Interviewer: How does a helical binder grip a sheet where greasy side chains and prolines lie beside charged arginines? The target is a DUF2808 domain-containing protein from Synechococcales.

Target sequence: MAAWRASSAAACTALGLLLGAAADGIRPEPAAALELRGQTYFTNPPWKVDFTNYYWYVNQAQGEYYFTVTLAENAGAGLGGLVITQIRGVDRNFSLAPQRAHAFIGRPRREGAAVPVEATFDQATRTLRAVFPEPPQPGQEVTLALRPPLNPTWADTYVFAVQALPAGPNPVPAPLGVARLEIMSRFW

Starting binder: SFDEIIEKLKKKYPKEYKKFEEELKKNPDLKKFWEFIKKKANEETFLEPGERKQGQIWLENYLKRNQ

Designer: It has to cover the nonpolar surface while satisfying the charges. Initially, binder helix 3 sets Phe33 against target Ala161 and the Pro175 to Val178 stretch, while its Asp29 pairs with target Arg88 and Arg180. A loop and helix 4 extend the interface. All structures and binding changes here are predictions, not laboratory measurements.

Interviewer: What does Pro28Glu do, in binder helix 3?

Designer: Predicted affinity rises, making this the incumbent. Proline grazes target Arg88, whereas glutamate holds no steady contact, and binder Lys53 and Gln54 loosen from target Tyr41. The contacts don't explain the gain, though negative charge near arginines may help.

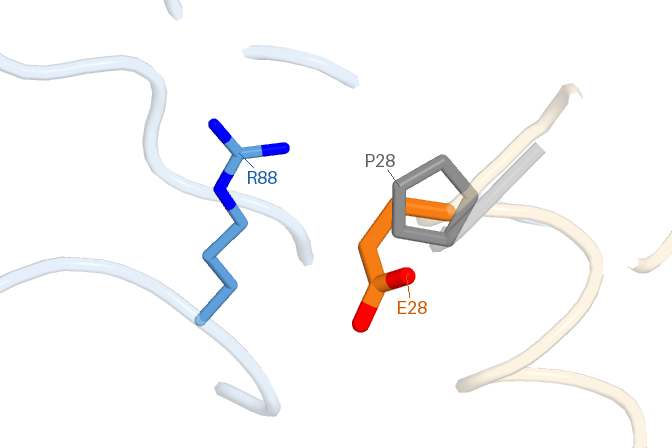
Pro28Glu beside target Arg88, with the old side chain gray, the new orange and target residues blue. In every panel, a dashed line is a polar contact in that particular model; the text follows the consensus of the predictions, so the two can differ.

Interviewer: And Lys53Phe, in helix 4?

Designer: It scores far below the incumbent. Lysine only brushes target Tyr41, yet an aromatic replacement leaves no reliable placement for the binder.

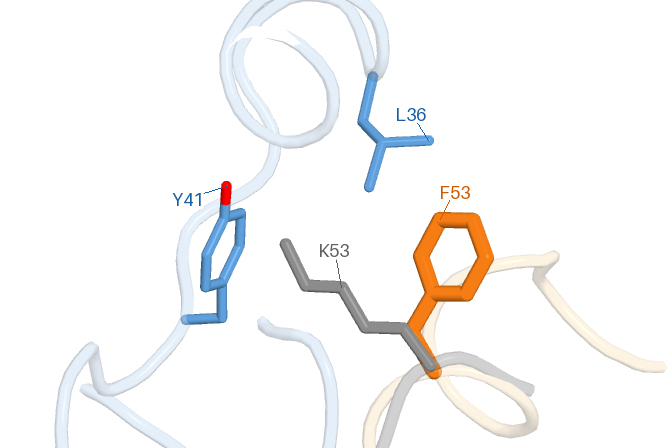
Lys53Phe with target Leu36 and Tyr41.

Interviewer: What about Phe33Ala/Phe46Leu/Glu51Val/Arg65Asn?

Designer: Predicted affinity falls sharply, and the binding mode becomes uncertain. Alanine cannot fill the phenylalanine's space, but the other edits alter residues touching target Gln39, Pro173 and Trp47, so the cause is unresolved.

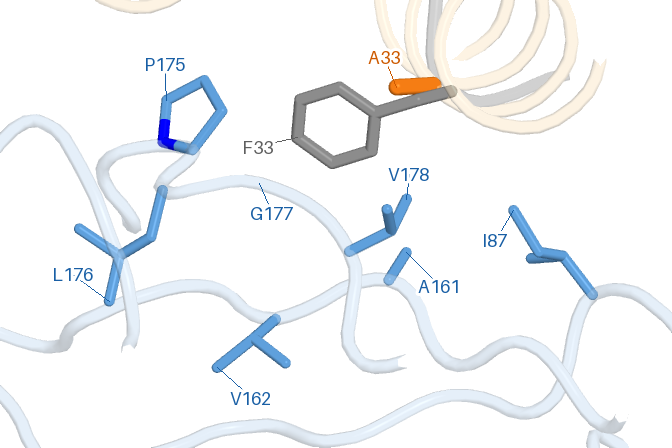
Phe33Ala with target Ala161, Pro175 and Val178.

Interviewer: How does Phe33Gln/Phe46Trp/Leu47Phe/Trp58Met fare?

Designer: It is expected to be a much weaker binder, with no dependable pose. A polar amide would face a nonpolar patch, the loop by target Gln39 grows bulkier, and target Pro175 loses its tryptophan partner. Any could matter.

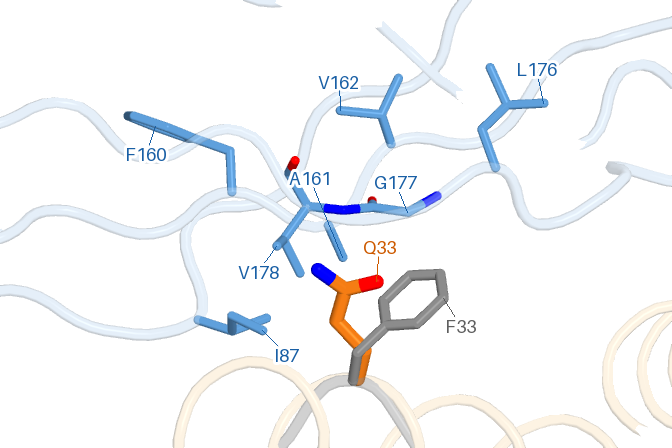
Phe33Gln with target Ala161, Leu176 and Val178.

Interviewer: And Phe33Met alone?

Designer: It underperforms badly in silico, without a settled complex. Methionine is still hydrophobic, but in this background it apparently cannot replace the ring's broad packing.

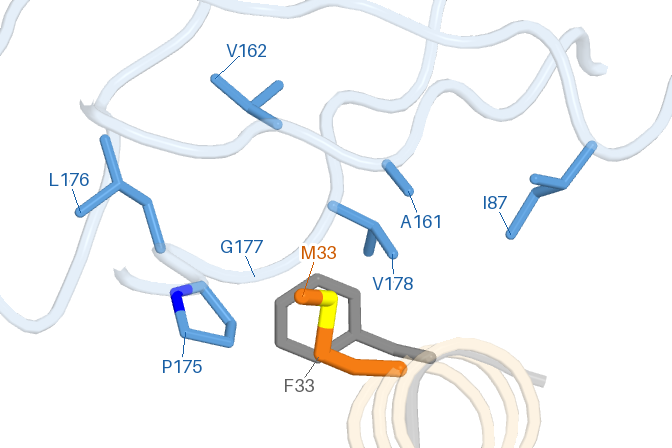
Phe33Met with target Ala161, Pro175 and Val178.

Interviewer: What happens with Asp29Gln/Gln54Tyr/Ile57Trp/Trp58Val?

Designer: The set is predicted to impair binding severely, and no credible pose emerges. It removes the charge pairing with both target arginines and reshapes the helix 4 face against target Pro45, Ala174 and Pro175. Those effects cannot be separated.

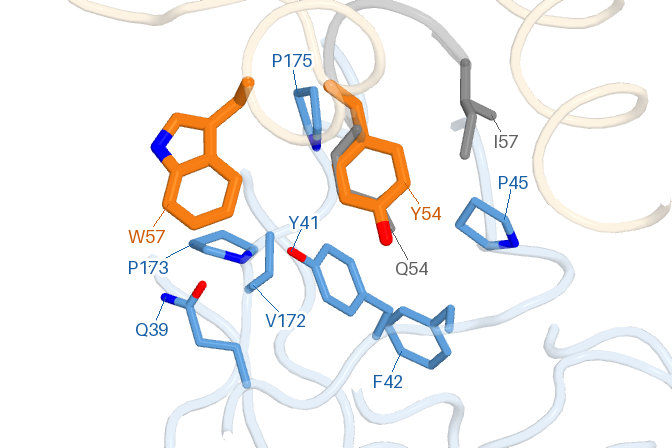
Gln54Tyr and Ile57Trp with target Tyr41, Pro45 and Pro175.

Interviewer: What about Glu51Asn, in helix 4?

Designer: It scores far lower. Glutamate rests on target Pro173, and with the shorter, neutral asparagine the docking is uncertain. Reach, charge or helix stability might be responsible.

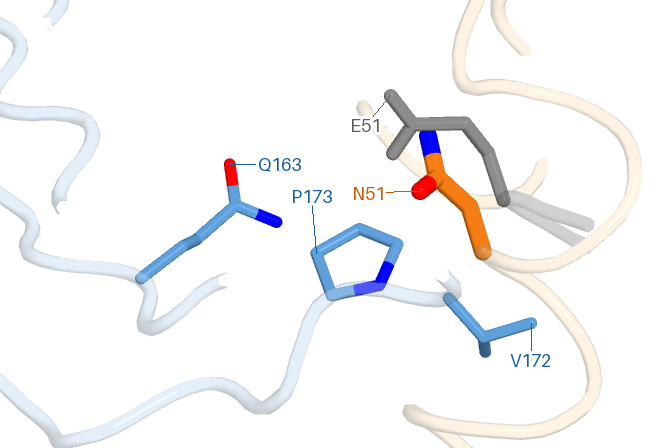
Glu51Asn with target Val172 and Pro173.

Interviewer: And Leu47Ile/Glu51Gln/Lys53Gly/Gln54Phe?

Designer: Predicted affinity drops steeply, leaving no trustworthy arrangement. The original residues touch target Gln39, Pro173, Tyr41 and Ala174, respectively. Glycine may destabilize helix 4, but that edit is not isolated.

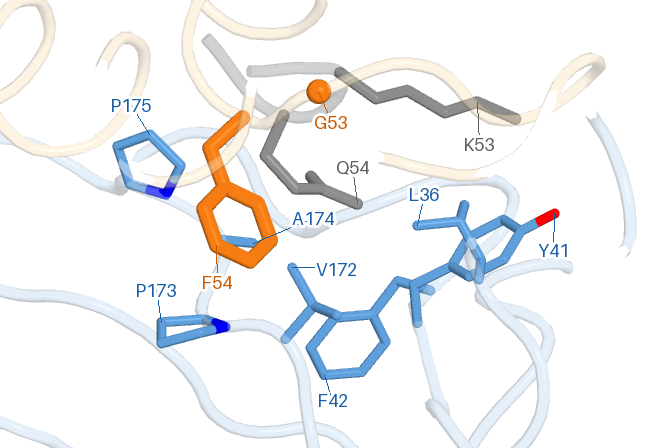
Gln54Phe and Lys53Gly with target Tyr41, Pro173 and Ala174.

Interviewer: What does Lys53Glu do?

Designer: A far weaker binder is expected, again without a clear pose. Both phenylalanine and glutamate remove a positive charge, which may matter, since lysine's faint contact with target Tyr41 explains little.

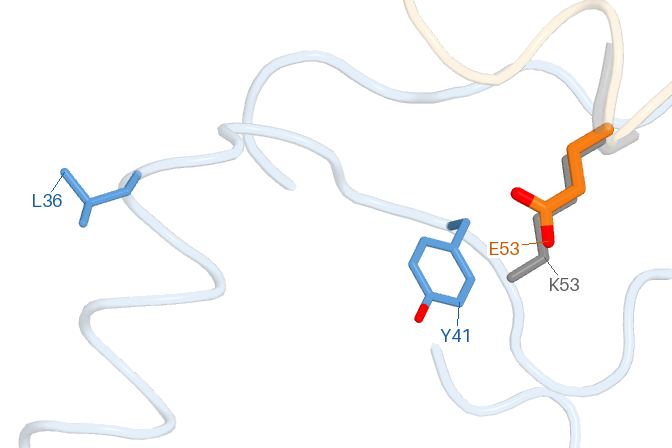
Lys53Glu with target Leu36 and Tyr41.

Interviewer: And Trp58Phe, also in helix 4?

Designer: It scores below the incumbent. The smaller ring still lies against target Pro175, but binder Phe33 loses touch with target Leu176. Tryptophan's bulk may support the neighboring packing.

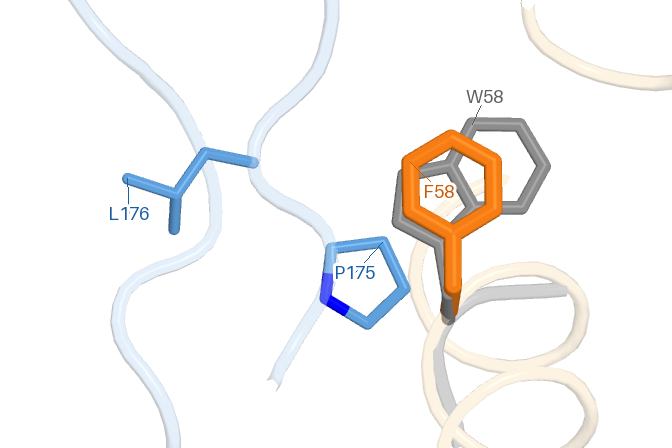
Trp58Phe with target Pro175 and Leu176.

Interviewer: How about Asp29Asn/Glu51Gln/Gln54Arg/Arg65Glu?

Designer: In silico it underperforms heavily, with no convincing complex. Asparagine cannot form the aspartate's salt bridges, but charges also change beside target Pro173, Ala174 and Trp47, so no single edit takes the blame.

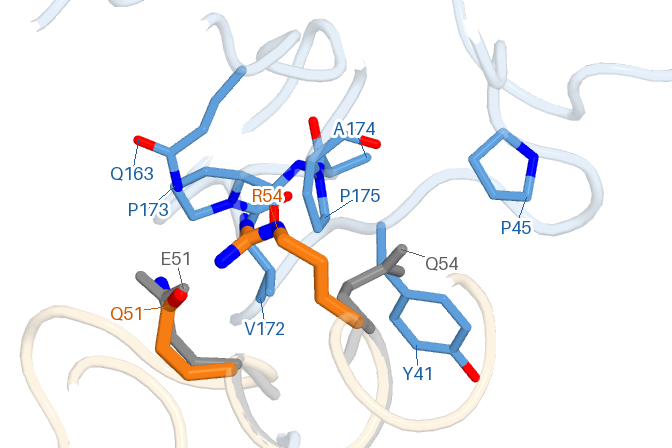
Gln54Arg and Glu51Gln with target Pro173 and Ala174.

Interviewer: What comes of Lys32Asp/Phe33Met/Glu48Gln/Ile57Ser?

Designer: It outperforms the incumbent in silico and replaces it. Where lysine merely skims the target, Asp32 forms salt bridges with target Arg88 and Arg180. Met33 covers target Pro175, Gly177 and Val178, giving up Ala161 and Leu176. Position 48 has no lasting contact either way, and Ser57 lets go of target Pro45.

The binder also shifts. Its Phe36 gains target Ile87 and its Gln54 hydrogen-bonds to target Gln163, while its Asp29 loses target Arg88 and its Phe46 loses a backbone hydrogen bond to target Gln39.

Interviewer: So the same methionine behaves differently here?

Designer: Yes, its effect evidently depends on its neighbors. The new salt bridges may favor a pose that suits it, although this round cannot credit any one edit.

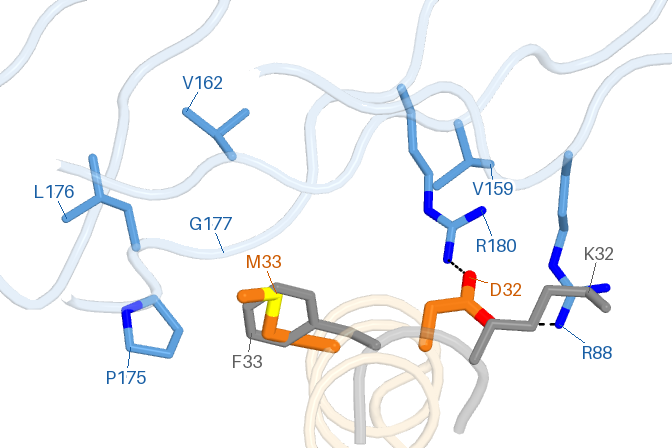
Phe33Met and Lys32Asp with target Arg88, Pro175 and Arg180.

Interviewer: What about Phe36Tyr, in helix 3?

Designer: Predicted affinity falls a long way. Phenylalanine sits against target Thr85, Ile87, Ala161 and Gln163, while tyrosine keeps only Ile87 and Ala161. The binder moves and loses its hydrogen bond to target Gln163, although its Glu28 gains a salt bridge to target Arg180. The hydroxyl seems hard to accommodate.

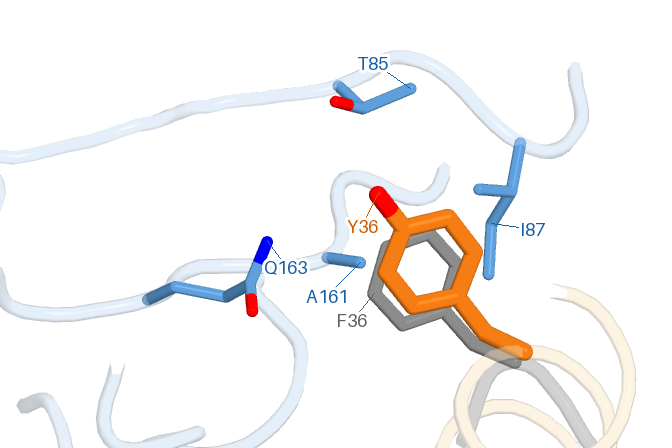
Phe36Tyr with target Thr85, Ile87, Ala161 and Gln163.

Interviewer: And Asp29Val/Met33Thr/Gln54Leu/Trp58Glu?

Designer: It scores far below the incumbent and has no secure placement. The edits remove a charge facing target Arg180, an amide bonded to Gln163, and hydrophobic bulk around Pro175, so several causes are plausible.

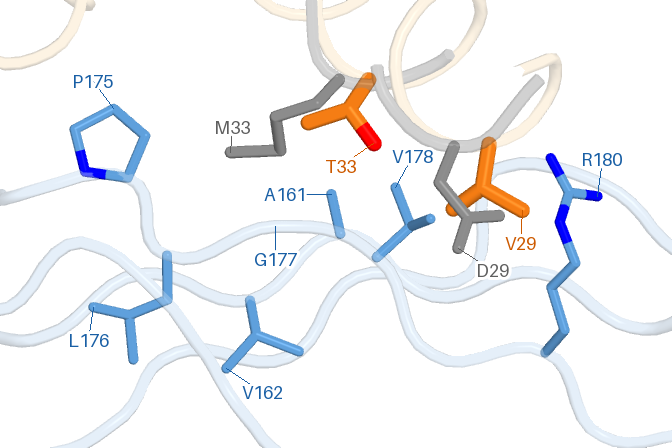
Met33Thr and Asp29Val with target Pro175, Val178 and Arg180.

Interviewer: What does Arg65Ala do, in helix 4?

Designer: It is predicted to impair binding greatly. Alanine still touches target Trp47, but the binder repositions. Despite new contacts elsewhere, its Phe36 loses target Thr85, and its Gln54 loses target Gln163 and Pro175. Arginine's long side chain against the indole may hold the alignment.

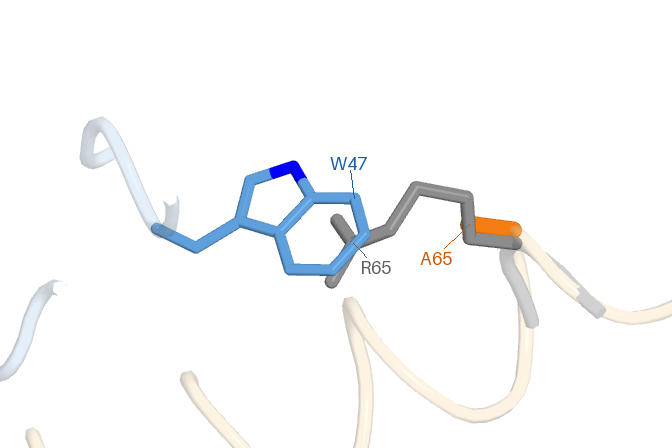
Arg65Ala with target Trp47.

Interviewer: And Gln54Met?

Designer: This is expected to be a stronger binder, and it becomes the incumbent. Methionine gives up the hydrogen bond to target Gln163 but keeps the packing on Pro173 and Pro175, and binder Glu28 gains a salt bridge to target Arg88. A flexible nonpolar chain probably suits those proline rings.

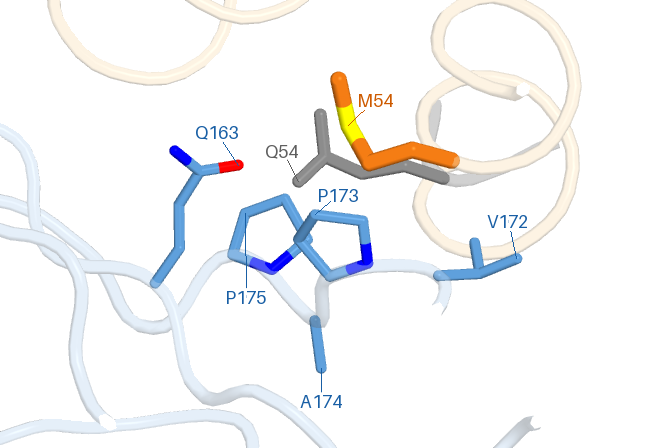
Gln54Met with target Gln163, Pro173 and Pro175.

Interviewer: How does Asp32Glu fare?

Designer: Predicted affinity is essentially unchanged, so Asp32 stays. Either acid bridges target Arg88 and Arg180, although with glutamate, binder Glu28 loses its link to Arg88. Charge appears to matter more than length here.

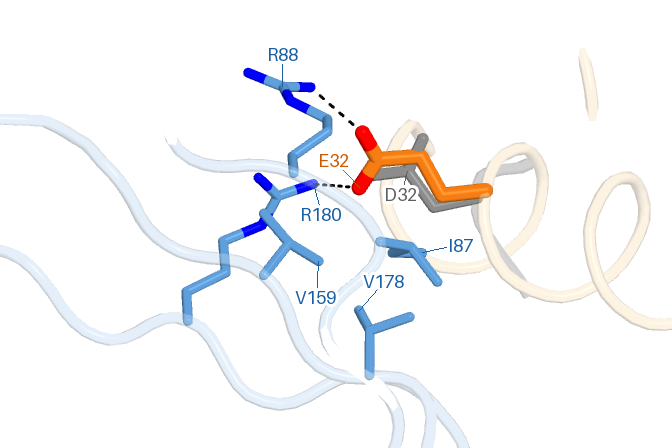
Asp32Glu with target Arg88 and Arg180.

Interviewer: And Phe36Ile?

Designer: It scores far lower, with no reliable binding mode. A branched aliphatic chain presumably cannot span target Thr85, Ile87, Ala161 and Gln163 as the flat ring does.

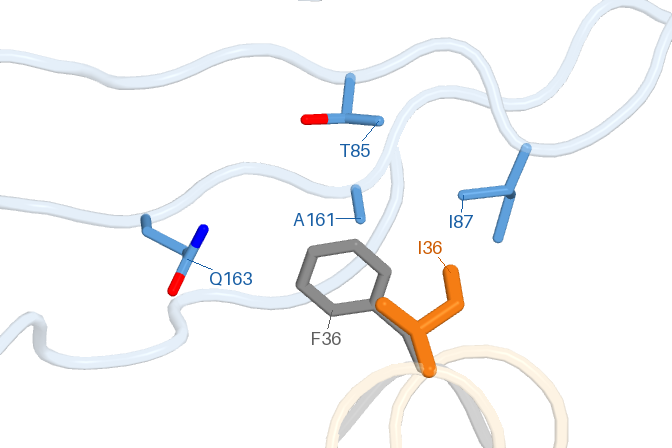
Phe36Ile with target Thr85, Ile87, Ala161 and Gln163.

Interviewer: Which design comes out best overall?

Designer: The one carrying Pro28Glu/Lys32Asp/Phe33Met/Glu48Gln/Gln54Met/Ile57Ser. It scores far above the start, and its predicted interface is confident, though real binding remains unknown.

Final binder: SFDEIIEKLKKKYPKEYKKFEEELKKNEDLKDMWEFIKKKANEETFLQPGERKMGQSWLENYLKRNQ

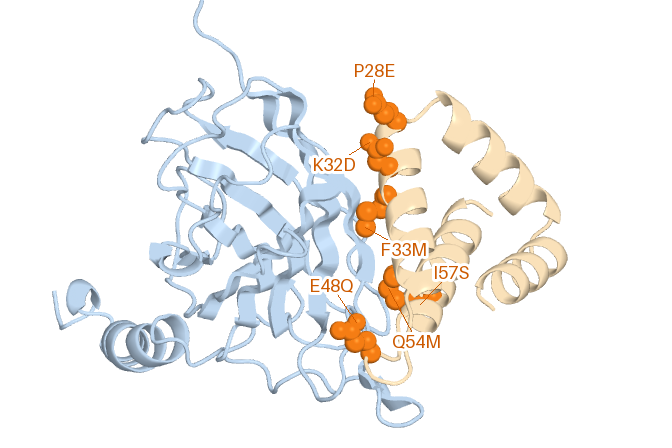
The final complex, with the target pale blue, the binder pale orange and side chains that differ from the start as orange spheres.

Interviewer: What does this target want from a binder?

Designer: The predictions favor acids at binder positions 28, 29 and 32, facing target Arg88 and Arg180, with either aspartate or glutamate at 32. Beside them, they favor phenylalanine at 36 over target Ile87 and Ala161, and nonpolar cover around target Pro175 from binder Met33, Ile37, Met54 and Trp58. Binder Lys53 against target Tyr41 and Arg65 against target Trp47 complete the interface.

They disfavor tyrosine or isoleucine at 36, a smaller ring at 58, alanine at 65, asparagine at 51, and phenylalanine or glutamate at 53. Methionine at 33 is favored only with its accompanying edits, so avoid exchanging phenylalanine for it in isolation.